Redesigning a nanobody against a pentapeptide repeat protein

The starting design is a nanobody that sits against loops of a pentapeptide repeat-containing protein from the pseudomallei group. No binder here has been made or tested, so every structure and outcome is a computed prediction.

The target sequence is: MRADLTRADLRDTDLIAAYLRGAKLDGADLRRANLFRANLSQILTDADTRWQGAYLNRAVRFPLAEARI

The starting nanobody is: QVQLVESGGGLVQAGGSLRLSCAASGITFSDSDMGWYRQAPGKERELVAGIQAGDSSTYYADSVKGRFTISRDNAKNTVYLQMNSLKPEDTAVYYCAAQDIRYLNPVYWGQGTQVTVSS

Here is the predicted structure of the unmutated complex.
Amino acid sequence: MRADLTRADLRDTDLIAAYLRGAKLDGADLRRANLFRANLSQILTDADTRWQGAYLNRAVRFPLAEARI
Amino acid sequence: QVQLVESGGGLVQAGGSLRLSCAASGITFSDSDMGWYRQAPGKERELVAGIQAGDSSTYYADSVKGRFTISRDNAKNTVYLQMNSLKPEDTAVYYCAAQDIRYLNPVYWGQGTQVTVSS
């Protein structure tokens, strides 16, 4: 299953333990989101995806994110 | 300028061992997830092992569990892959990958080091 969060505004959101494996995050804004223990394996991102201040401790991050055109 | 430089590859008999090293520069190593991928001719590149920044949580492909061990030395900006009980199926070019967890894009890649396991 693969969430489509393309260009979503997720700033400052509570995403603790969120299941985002394979999610489409192109252009999404995750600044200051709480992603503690989230599953971020194989997410799809682009150059516009924003992460500044996101809390990523204990998040599952392998396999690594893939950049999309 | 980011550089990831792999070393330690070579030719080895089945059942043998090799230790790969990847020395990193131009990144904040302690904030970087580090991984080893491999690609055999005609096949897609696949994740072999990963080690996360912070808590050093590890990931292994099923095909290498129990035989390969990833580790990191933040003081030396180096990630390692200890490969034991090597099989001909492990023959591939092995690539070091790095991703800074503050940005999660891009993934930086090394040039690769050839591992050849003869039967």
């Amino acid at each position: 299953m693969r969430a489509d969060l393309t260009r979503a505004d997720l700033r400052d959101t509570d995403l603790i333990a969120a299941y985002l494996r394979g999610a489409k995050l192109d252009g999404a804004d995750l600044r200051r989101a709480n992603l503690f223990r989230a599953n971020l394996s194989q997410i799809l991102t682009d150059a516009d995806t924003r992460w500044q201040g996101a809390y990523l401790n204990r998040a599952v991050r392998f396999p690594l994110a893939e950049a999309r055109i | 300028q980011v550089q990831l430089v792999e070393s330690g590859g070579g030719l080895v008999q089945a059942g043998g061992s090799l230790r790969l090293s990847c020395a990193a520069s131009g990144i904040t190593f302690s904030d970087s997830d580090m991984g080893w991928y491999r690609q055999a001719p005609g096949k897609e590149r696949e994740l072999v092992a990963g080690i996360q920044a912070g808590d050093s949580s590890t990931y292994y492909a099923d095909s290498v569990k129990g035989r390969f061990t990833i580790s990191r030395d933040n003081a030396k900006n180096t990630v390692y892959l200890q490969m034991n009980s090597l099989k001909p199926e492990d023959t591939a070019v092995y690539y070091c990958a790095a991703q800074d967890i503050r940005y999660l894009n891009p993934v930086y890649w090394g040039q690769g080091t050839q591992v050849t396991v003869s039967s």

Numbering runs sequentially along each chain, with no antibody scheme. The binder's CDR1 and CDR2 loops meet the target from R58 to F62, its framework touches F62 through L64, and CDR3 reaches D46, W51, L56, R61 and L64. Each candidate changes the binder and is compared with the incumbent, the best design so far.

We begin with D33Y in CDR1, where the aspartate forms a salt bridge with target R61 and rests against F62. The predicted interface is less stable. No reliable pose emerges, perhaps because tyrosine removes the charge that pairs with the arginine. The starting design stays.

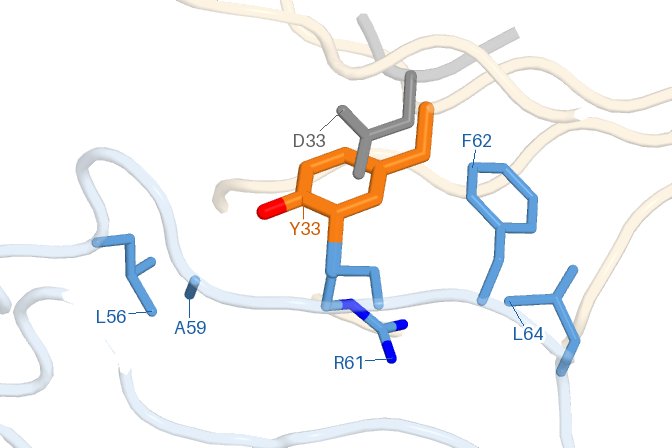
D33Y near target R61 and F62, with the old side chain gray, the new one orange and target residues blue. Only one of the repeated predictions is pictured each time, with dashes for its possible hydrogen bonds; some don't hold up in repeat predictions, and the text doesn't count them.

Y103F removes a hydroxyl from a CDR3 residue whose backbone hydrogen-bonds to target W51. The predicted effect on binding is neutral. Phenylalanine keeps that bond, which needs no hydroxyl, and the swap is set aside.

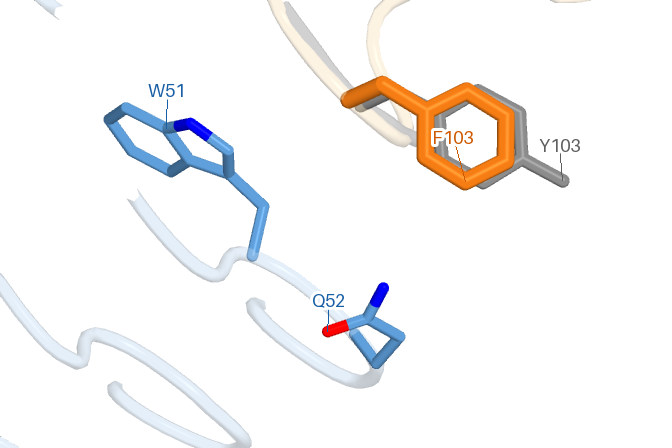
Y103F beside target W51 and Q52.

Y59M replaces a CDR2 ring that lies against target F62. With methionine there, affinity is expected to be about unchanged. It touches F62 too, suggesting that this contact does not require a ring. The incumbent stands.

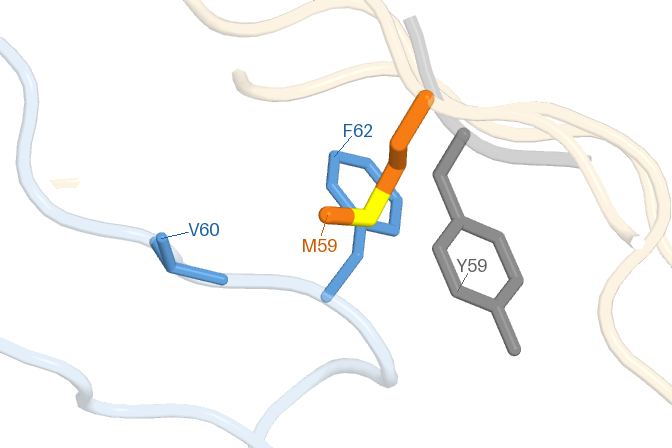
Y59M beside target V60 and F62.

L104V shortens a CDR3 side chain that nestles against target W51 and L56. Think of it as a neutral swap for predicted binding, and one we leave behind. Valine makes no lasting contact, but binder I101 picks up packing and a backbone hydrogen bond with W51 as Y103 loses its own bond. The loop appears to compensate.

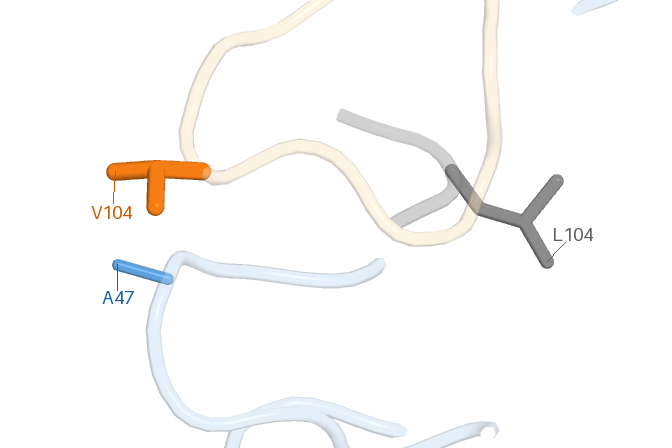
L104V near target A47, with the old binder laid onto the new pose.

S57L and Y59N come together in CDR2, where the serine has no regular partner and the tyrosine touches target F62. The modelled grip tightens greatly. L57 lies against target R58, and N59 keeps the F62 contact. Binder D55 now packs against R58, hydrogen-bonds to its backbone and forms a salt bridge with R61. Leucine may help seat the loop along the arginine's hydrocarbon stem, though neither swap can be credited alone. This candidate becomes the incumbent.

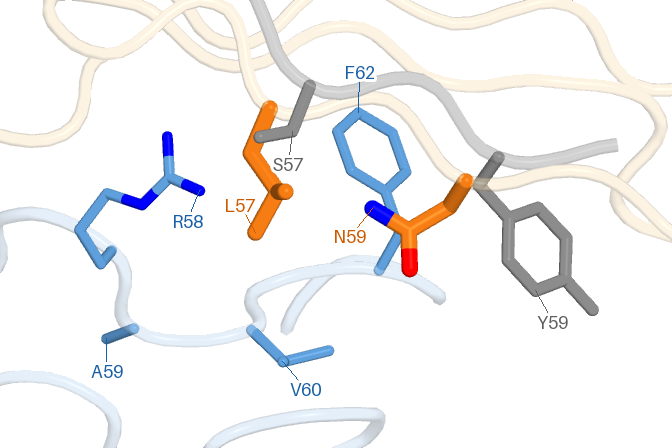
S57L and Y59N beside target R58, A59, V60 and F62.

Y103D puts a charge in CDR3, where the incumbent's tyrosine only grazes target W51. The predicted interface is about as stable as before. Aspartate makes a backbone hydrogen bond to W51, again suggesting that the main chain provides this contact. The tyrosine stays.

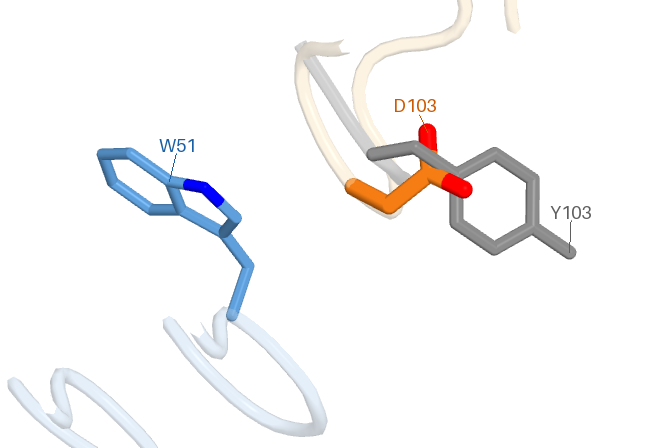
Y103D beside target W51.

The next candidate pairs D33F with I51L in CDR2. The aspartate pairs with target R61 and touches F62, which the isoleucine just brushes. The predicted effect is strongly detrimental. F33 contacts both residues without a salt bridge, L51 has no steady partner, and the pose shifts. Binder Q52 moves its packing from R61 and F62 to A59 and V60, Y37 meets F62, and A53 loses its backbone bond to R61. The missing charge is a plausible cause, but the swaps are not separated here. Both are dropped.

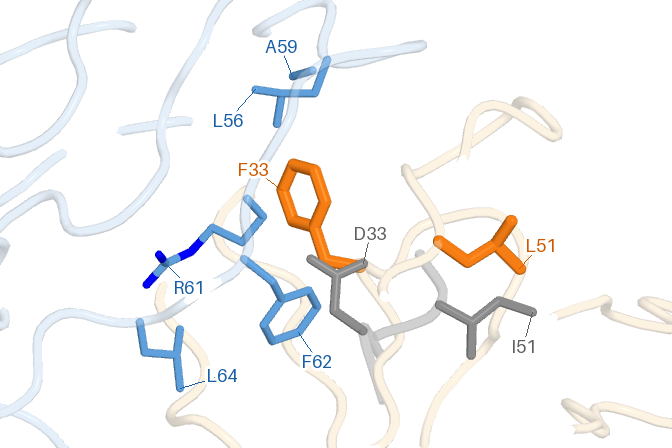
D33F and I51L near target A59, R61 and F62.

G35A adds a methyl group to a CDR1 glycine in faint contact with target F62. Affinity is expected to be much lower. Alanine presses against F62, while binder D55 loses its R58 packing and its R61 salt bridge. Glycine probably leaves room that the ring needs for the nanobody to seat properly, and it stays.

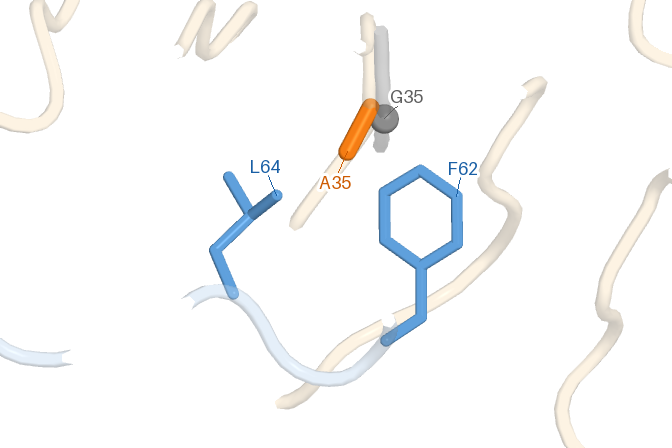
G35A beside target F62 and L64.

D33H comes with A97Q in CDR3, changing both the aspartate that meets target R61 and F62 and an alanine that skims L64. Think of the pair as a major downgrade to predicted binding. The candidate finds no dependable pose and is discarded. Histidine lacks the negative charge and glutamine may crowd L64, but their shares are unknown.

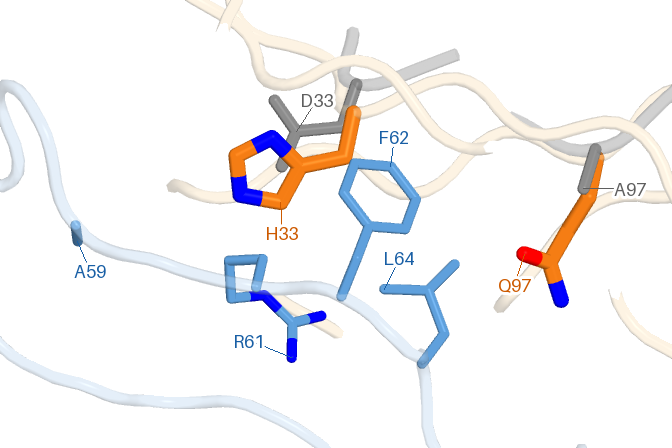
D33H and A97Q near target R61, F62 and L64.

L57F puts a ring in place of the CDR2 leucine lying against target R58. The modelled grip loosens sharply. Phenylalanine still touches R58, so the contacts do not explain the drop, though a broad, rigid ring may fit less well. Leucine remains.

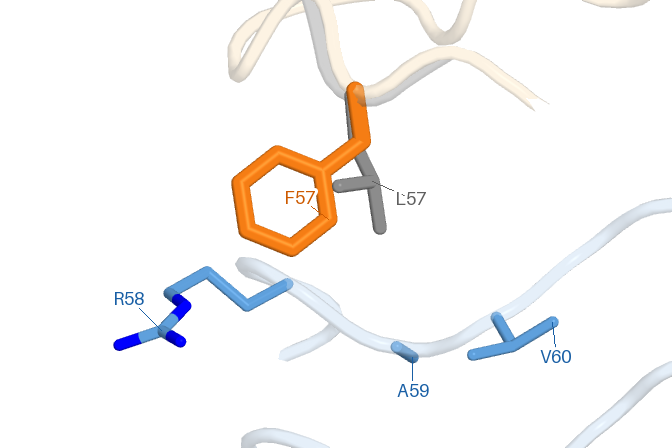
L57F beside target R58, A59 and V60.

D33V trades the aspartate at target R61 and F62 for a small, branched hydrophobic residue. The predicted interface is far less stable, with no trustworthy pose. Since a compact replacement also fares badly, lost charge looks a better explanation than bulk alone. The incumbent is unchanged.

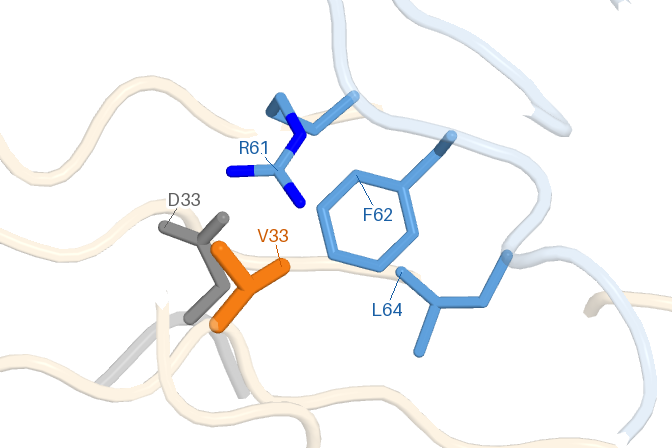
D33V near target R61, F62 and L64.

D55P changes the CDR2 aspartate that packs against target R58, bonds to its backbone and pairs with R61. The computed effect on binding is very unfavorable. Proline gives up all of this and touches target N57 instead. It has no charge or hydrogen-bonding side chain, and may also constrain the loop. The swap is rejected.

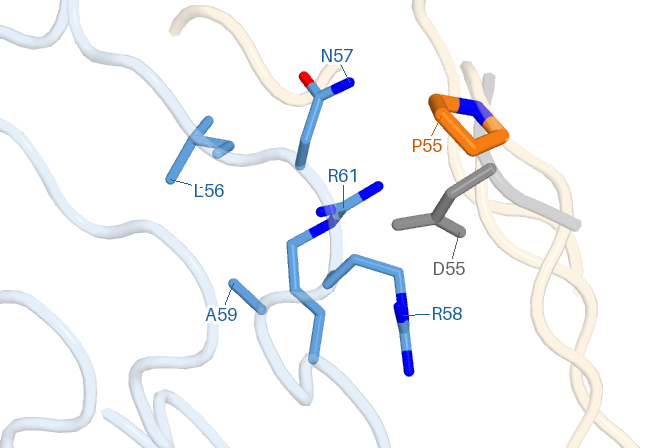
D55P near target N57, R58 and R61.

D55S puts a small polar residue at the same spot between target R58 and R61. Affinity is expected to be much lower, and no convincing pose appears. Serine can hydrogen-bond and lacks proline's rigidity, so the likely common problem is losing the carboxylate. D55 stays.

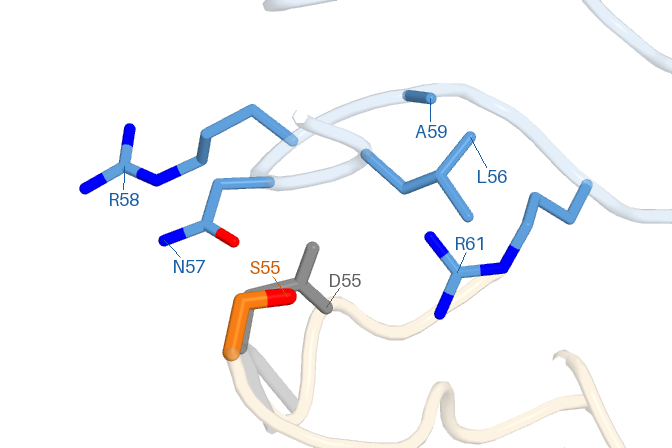
D55S near target N57, R58 and R61.

D33F now appears by itself, replacing the aspartate's contacts with target R61 and F62. Think of it as a steep downgrade to predicted binding. No pose is well supported, so this swap is damaging even without I51L, probably because a ring cannot replace the salt bridge. The incumbent holds.

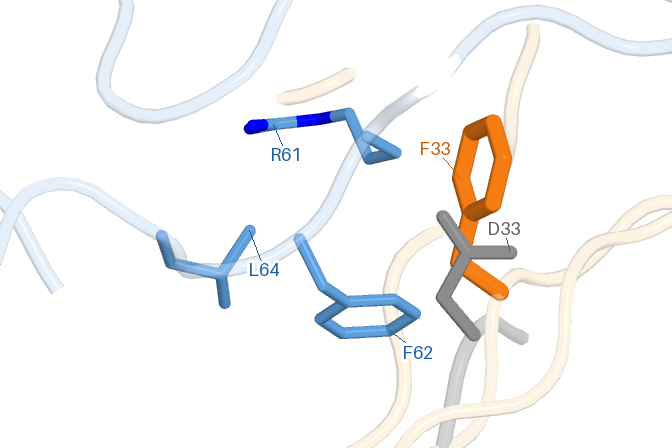
D33F near target R61, F62 and L64.

P106K replaces a CDR3 proline with no consistent target contact. The modelled grip tightens. Lysine only brushes target A67, but binder Q99 gains packing against A65 and D33 against R61. With no new salt bridge, the benefit may come from letting the loop settle differently. This is the new incumbent.

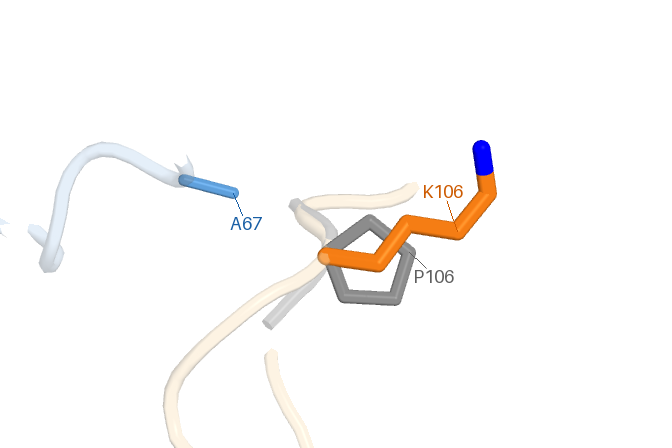
P106K beside target A67.

Y103L changes the CDR3 tyrosine, whose backbone hydrogen-bonds to target W51 in this incumbent. The predicted interface is more stable. Leucine keeps the bond, while binder N105 gains packing against target D46 and I101 loses its contact with R61. These contacts do not clearly explain the gain, and the neutral phenylalanine and aspartate swaps were made on earlier backgrounds. Leucine is carried forward.

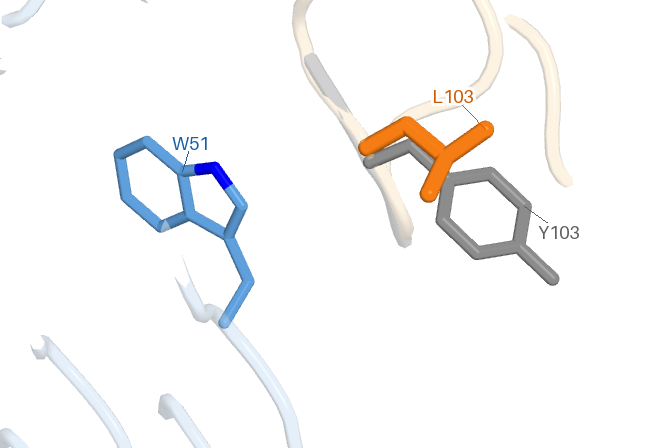
Y103L beside target W51.

That candidate is the overall best. It carries S57L, Y59N, Y103L and P106K, has a confidently modelled interface, and is predicted to bind far better than the start.

Its sequence is: QVQLVESGGGLVQAGGSLRLSCAASGITFSDSDMGWYRQAPGKERELVAGIQAGDSLTNYADSVKGRFTISRDNAKNTVYLQMNSLKPEDTAVYYCAAQDIRLLNKVYWGQGTQVTVSS

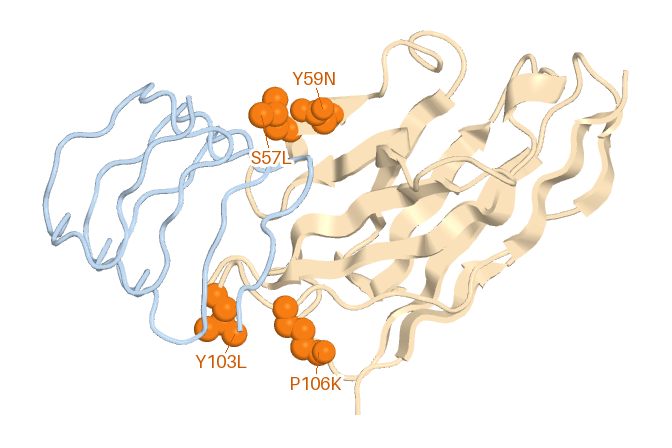
The final complex, with the target pale blue, the binder pale orange and side chains that differ from the start as orange spheres.

What does this target want? The predictions favor aspartates at binder positions 33 and 55, both paired with target R61, while binder Q52 and A53 supply hydrogen bonds nearby. They favor leucine at 57 against target R58, adopted together with asparagine at 59, and glycine at 35 to leave room for target F62. Binder Y37, L47, Q99 and V107 cover the target from F62 to A65, though they were never varied.

CDR3 looks more forgiving. Its position 103 holds target W51 through the backbone and accepts varied side chains, with leucine favored in the final setting, as is lysine over proline at 106. The clearest things to avoid, by these predictions, are removing either aspartate, enlarging G35 and putting phenylalanine at 57.